# A minibinder for a mycobacterial DUF4237 protein

The target is a DUF4237 domain-containing protein from Mycobacterium.

Target sequence: MLDEYEPRAGRTLQEFEWEFTIQGSSGETWWDWDGQAPNNGFLGEPLETNHFPSELRLDRLGSNAGGYLSPEGTPLAQRATPPGLATQYHVFEGTGRPIPLGKDNWVVQHGPAKEVFGQPGGGEQWIVLDQSTRRPVPVEELIKARLLKEIDRPE

Starting binder: MTEEELREELKEMRKEGKDILKSLLESAPYKDLELENKFIELQQRLAELASEVRKSGSPELKEKRRELKREFFEDKIEAIKHGAWNQ

Here is the predicted structure of the unmutated complex.
Amino acid sequence: MLDEYEPRAGRTLQEFEWEFTIQGSSGETWWDWDGQAPNNGFLGEPLETNHFPSELRLDRLGSNAGGYLSPEGTPLAQRATPPGLATQYHVFEGTGRPIPLGKDNWVVQHGPAKEVFGQPGGGEQWIVLDQSTRRPVPVEELIKARLLKEIDRPE
Amino acid sequence: MTEEELREELKEMRKEGKDILKSLLESAPYKDLELENKFIELQQRLAELASEVRKSGSPELKEKRRELKREFFEDKIEAIKHGAWNQ
Repeated sequence: MLDEYEPRAGRTLQEFEWEFTIQGSSGETWWDWDGQAPNNGFLGEPLETNHFPSELRLDRLGSNAGGYLSPEGTPLAQRATPPGLATQYHVFEGTGRPIPLGKDNWVVQHGPAKEVFGQPGGGEQWIVLDQSTRRPVPVEELIKARLLKEIDRPE
Repeated sequence: MTEEELREELKEMRKEGKDILKSLLESAPYKDLELENKFIELQQRLAELASEVRKSGSPELKEKRRELKREFFEDKIEAIKHGAWNQ
């Protein structure tokens, strides 16, 4: 998973920040997501479906409040992950169940990740898009909706 | 790209961004998805220009690109505040 991952992609911290962050007028700093990762980070148009296949294993570096998933073990460089090590690692499996009634704005999207933050991308990413907000649905909500189940794996 | 070409490109991008913002605000509270997409494409073009600006070795051009990123970010916030951007 960490193979070929260089968090700043060969740049000094100052060069990395100059290229990939925005400093607001009040001194706050933001990732330049709009310049770097339009379309929620997908390379081109993602494929859409209404479920996660029942044998699909996905993982995430980060809390279940985030919404991005990759096939288990996808290298970080292929996920185009910005630096900042997450303290949590989670593994999930698709249930094969369709998006439940009452979530008509949800769609499962998957496809290769774009090159972002100097990382090559190209790994498969999976999200559930809420079309009313145009944002990923948190994984914790996907578990509540029975689209995914968390796999109990000791680290 | 030469330094002169980079300077002109940044200048044109700034003008394009201001023109898009003006059009978004004139249409508020209508959310014009075509204009939003054009603004996002402009932000992508600025992101892609980083390697040429870095290779130029020009502190001036590096600062101009840095300032333009901030201006685009602030322009988008202004469009959001006026209901002209689909979050």

All structures here are predicted, and every binding outcome is computed from them rather than measured.

## The backbone around target Trp18

The R65A/K69H form of the binder is predicted to grip the target far less tightly than the starting design. On binder helix 3, Arg65 and Lys69 hydrogen-bond to the backbone of target Trp18 and Glu19, and Lys69 also reaches that of Thr21. Alanine has no side-chain donor and histidine has less reach, which may explain why no reliable complex emerges.

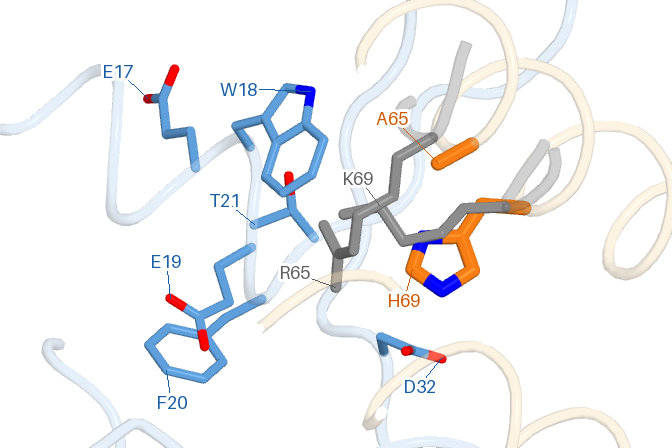
R65A/K69H near target Trp18, Glu19 and Thr21, with old side chains gray, new ones orange and target residues blue. Only one of the repeated predictions is pictured each time, with dashes for its possible hydrogen bonds; only those that persist from model to model count as bonds in the text.

## Helix 2 facing target Arg134 and Gly35

For L33E/N37D, predicted affinity goes up, and this mutant becomes the running best. Neither original helix 2 residue touches the target steadily. Now Asp37 forms a salt bridge with target Arg134, which Glu33 also brushes. Negative charge beside that arginine is the likely benefit, though the mutations are not tested separately.

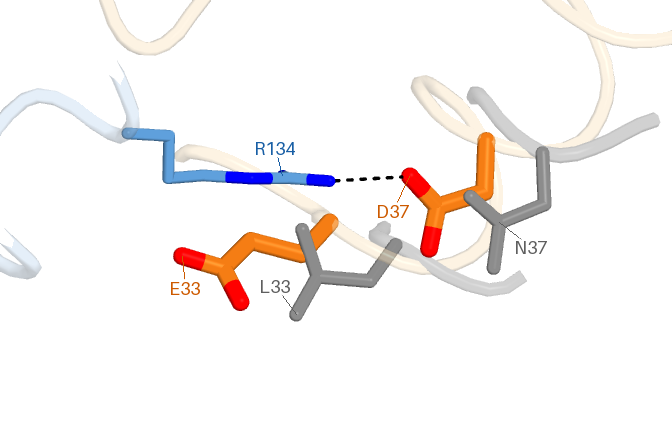
L33E/N37D beside target Arg134.

Upon A47G/I77M, the complex is predicted to form less readily, and both mutations are dropped. Binder Ala47 rests against target Gly35, whereas glycine only grazes Gly35 and Gln36. Losing the methyl group probably loosens both the packing and helix 2 itself. Position 77, on helix 3, makes no lasting contact in either form.

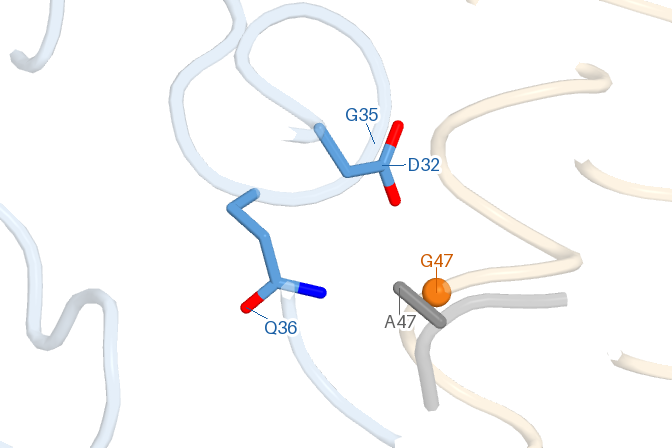
A47G near target Gly35 and Gln36.

## The basic side chains of helix 3

With V53K/K69T/R70S, the binder is predicted to grip far worse than the running best, and its placement becomes uncertain. Binder Val53, on helix 2, had packed against target Trp18, while Lys69 and Arg70 had bonded to the target backbone, the latter at Gln23. Threonine and serine are probably too short to substitute, and lysine brings charge to a hydrophobic contact.

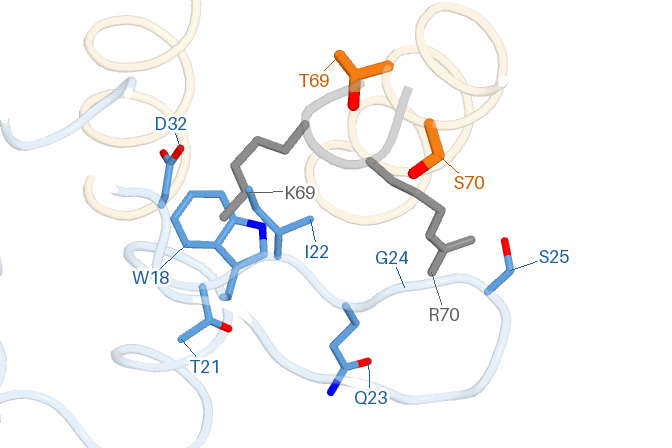
K69T/R70S overlaid on the earlier design's pose, near target Trp18, Thr21 and Gln23.

The K69E/K76R form is predicted to hold the target far less tightly, again without a dependable pose. Glutamate cannot donate the backbone hydrogen bonds that binder Lys69 supplies. Arginine could in principle preserve the salt bridge from Lys76 to target Asp34, so position 69 is the likelier cause. The running best is unchanged.

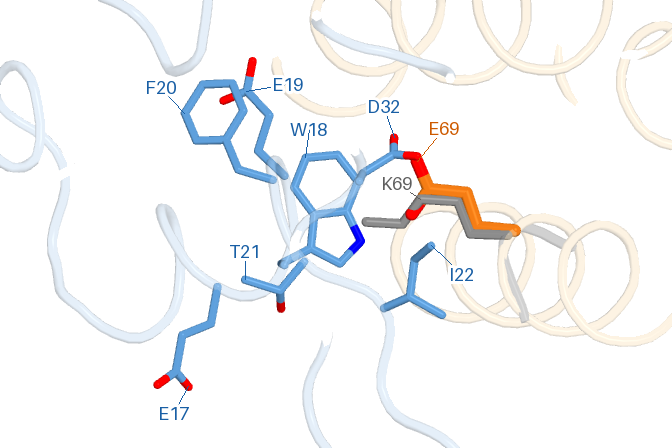
K69E overlaid on the earlier design's pose, near target Trp18, Glu19 and Thr21.

## The stretch from target Asp34 to Pro38

For I40L/Q44H, computed affinity rises, making this mutant the running best. On binder helix 2, Leu40 lies against target Asp34 as isoleucine did. His44 keeps the glutamine's contact with target Pro38 and adds a hydrogen bond to the backbone of Gly35. That bond plausibly helps, as may leucine's greater preference for helices.

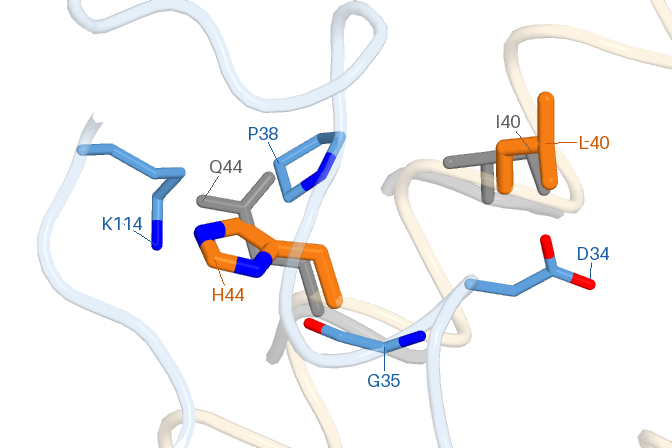
I40L/Q44H near target Asp34, Gly35 and Pro38.

## Contacts with target Trp18 and Asp34

Upon L40F/R65D, the complex is predicted to form far less readily, and the mutant is set aside with no convincing pose. Aspartate cannot reproduce the bonds from binder Arg65 to the backbone of target Trp18 and Glu19, and it may repel the Glu19 side chain. Phenylalanine may also crowd target Asp34, where Leu40 fits.

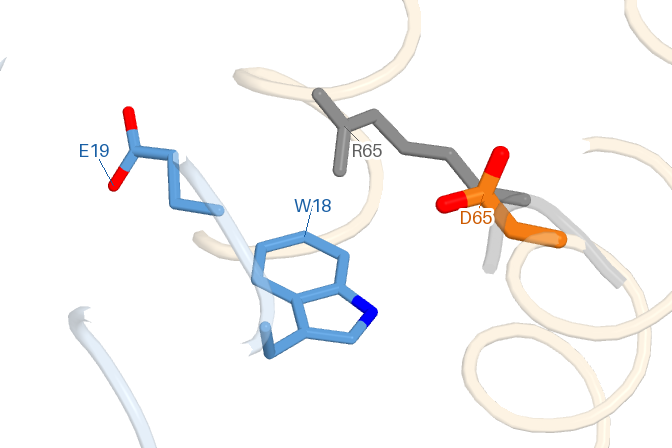
R65D overlaid on the earlier design's pose, beside target Trp18 and Glu19.

With R65A/R66K/R70Q, the binder is predicted to grip worse, so the running best stays. Binder Ala65 loses the arginine's backbone bonds and scarcely reaches target Trp18. Lys66 packs against that tryptophan more than Arg66 did, and Gln70 bonds to the backbone of target Gln23, but these gains apparently do not compensate. The complex survives R65A here, suggesting that K69H contributed to the first mutant's larger loss.

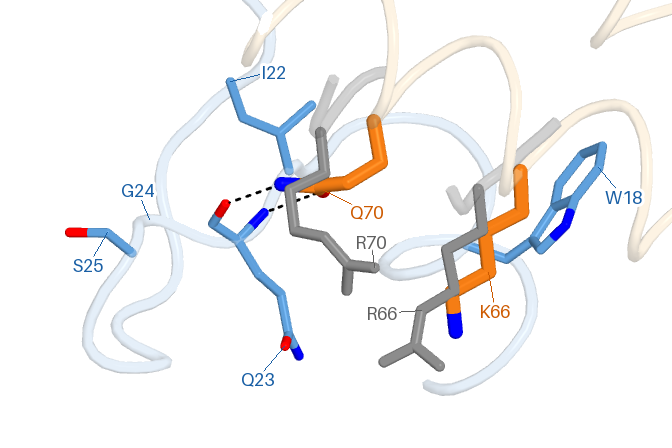
R66K/R70Q near target Trp18, Gln23 and Gly24.

The K62Y/K76P form is predicted to bind far less tightly, with no settled placement, and is not kept. Binder Lys62 had packed on target Trp18 and shared a backbone hydrogen bond with it, while Lys76 had paired with target Asp34. Proline removes that charge and probably distorts helix 3, which obscures the effect of the tyrosine.

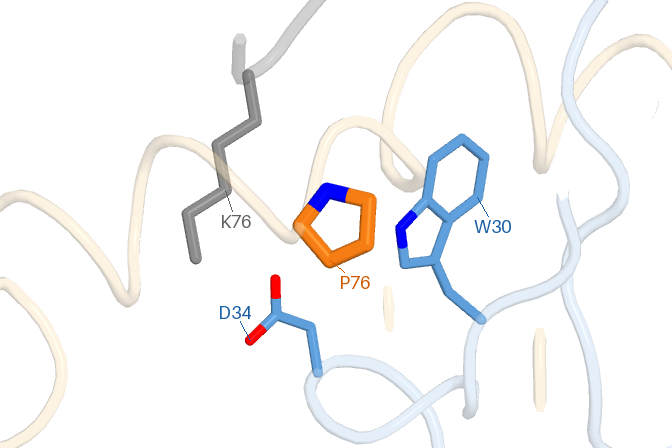
K76P overlaid on the earlier design's pose, near target Trp30 and Asp34.

For L40H/K69H, predicted affinity falls steeply, leaving the running best in place. Histidines replace the binder leucine against target Asp34 and the lysine bonded to the target backbone, and no credible complex results. Every mutant that replaces Lys69 shares this fate, suggesting that its long, amine-tipped side chain is an anchor, although it is never changed alone.

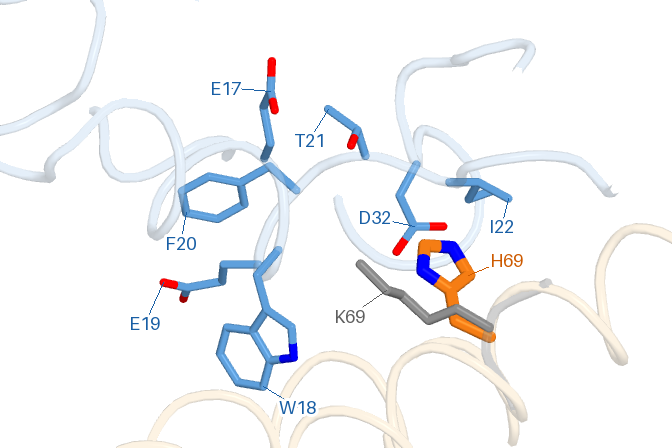
K69H overlaid on the earlier design's pose, near target Trp18, Glu19 and Thr21.

## The target's tryptophans and charged residues

Upon R66M/F73L, the complex is predicted to form about as readily, and neither mutation is carried forward. Binder Met66 packs on target Trp18, which arginine only skimmed. Leu73 covers target Ile22 and Trp30 as phenylalanine did, so this hydrophobic patch seems not to require an aromatic partner.

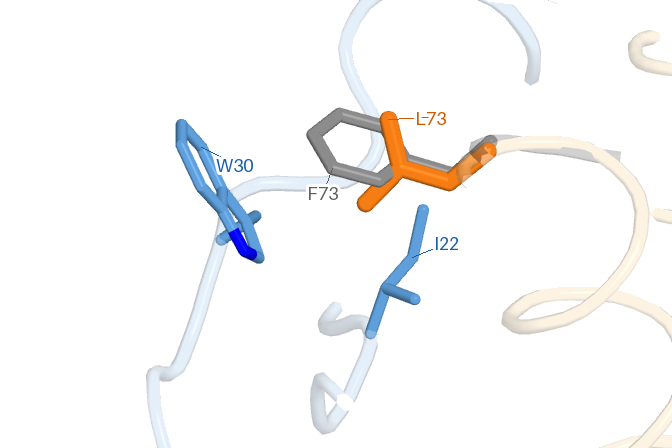
F73L against target Ile22 and Trp30.

With L40N/R54K, the binder is predicted to grip about the same, and the running best stands. On binder helix 2, Lys54 retains the salt bridge to target Glu19 and gains contact with Trp18, but still sits near the like charge of target Arg11. Asn40 largely withdraws from target Asp34. These changes may be minor or may cancel.

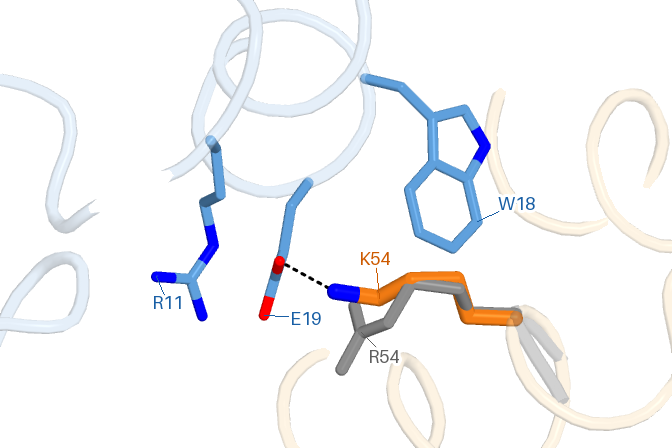
R54K among target Arg11, Trp18 and Glu19.

The E36K/R66N/K76E form is predicted to grip far less tightly, lacks a trustworthy pose and is discarded. Binder Glu36 and Lys76 had formed salt bridges with target Arg134 and Asp34, respectively. Reversing their charges would turn attraction into repulsion on both helices. Arg66 had only slight contact with target Trp18 and Gln23, so its replacement probably matters less.

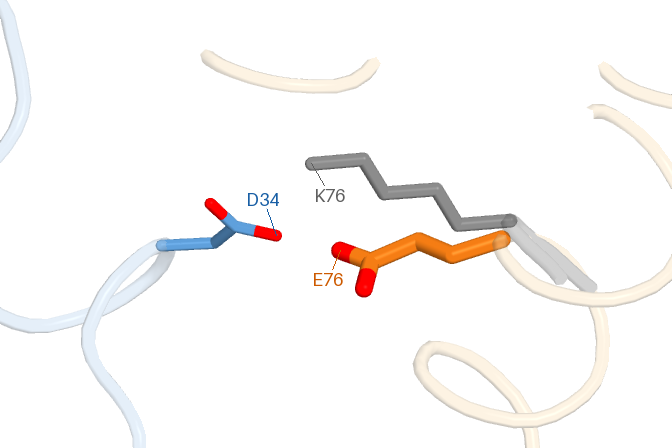
K76E overlaid on the earlier design's pose, beside target Asp34.

## The target strand from Ile22 to Gly24 and the surrounding contacts

For Y30E/Q43N/R70Q, computed affinity is essentially level, and the running best is retained. Binder position 30, in a loop, stays out of steady contact, and Asn43 packs on target Asp34 as glutamine did. Gln70 gains a hydrogen bond to the backbone of target Gln23 but leaves Gly24, while binder Phe73 loses target Trp30. The exchange appears roughly even.

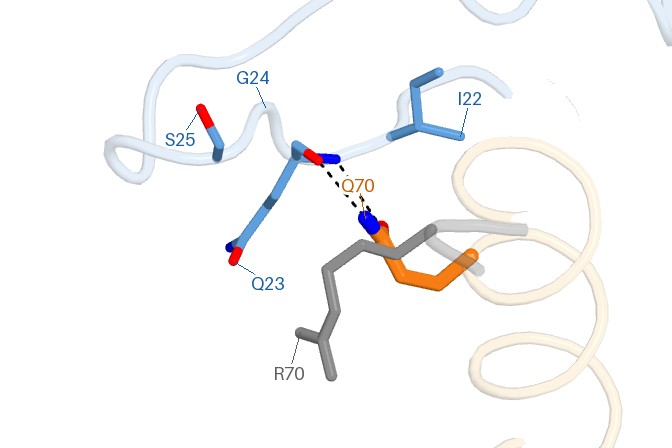
R70Q near target Gln23 and Gly24.

Upon E36Q/Q43N/F73H, the complex is predicted to form more readily, and this mutant becomes the running best. Binder Gln36 trades a salt bridge with target Arg134 for a hydrogen bond, while Asp37 still pairs with that arginine. Asn43 remains against target Asp34, and His73 keeps the contacts with target Ile22 and Trp30. These similar contacts do not explain the gain.

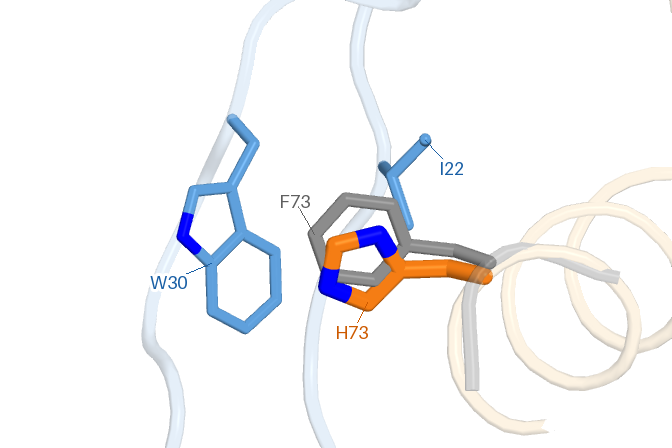
F73H against target Ile22 and Trp30.

## The whole interface

The best design overall carries L33E/E36Q/N37D/I40L/Q43N/Q44H/F73H. It has a confidently modelled interface and is predicted to bind far better than the starting design.

Final binder: MTEEELREELKEMRKEGKDILKSLLESAPYKDEELQDKFLELNHRLAELASEVRKSGSPELKEKRRELKREFHEDKIEAIKHGAWNQ

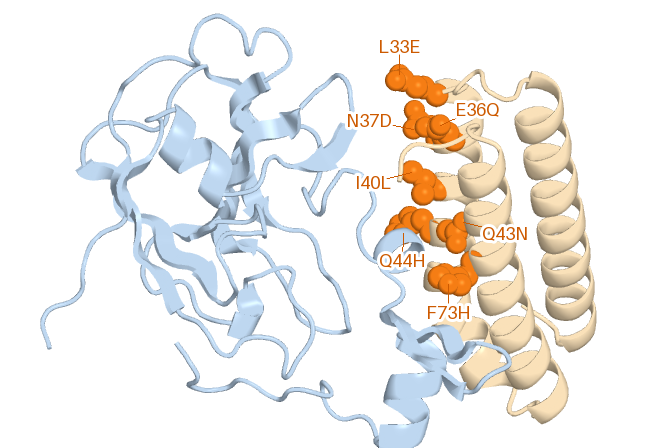
The final complex, with the target pale blue, the binder pale orange and side chains that differ from the start as orange spheres.

The predictions favor long, basic hydrogen-bond donors at binder positions 65 and 69, directed at the target backbone around Trp18 and Glu19. They also favor keeping Val53 and Lys62 against target Trp18, Lys76 opposite target Asp34, and arginine or lysine at position 54 opposite target Glu19. Along helix 2, the preferred residues are Glu33, Gln36 and Asp37 around target Arg134, Leu40 beside target Asp34, and His44 and Ala47 against target Gly35. Binder positions 43, 66 and 70 appear more tolerant, and position 73 can cover target Ile22 and Trp30 with phenylalanine, leucine or histidine.

Because mutations are always tested in groups, each preference is an inference. The predictions argue against shortening the backbone donors, placing like charges opposite target Asp34 or Arg134, and introducing glycine or proline into the binding helices.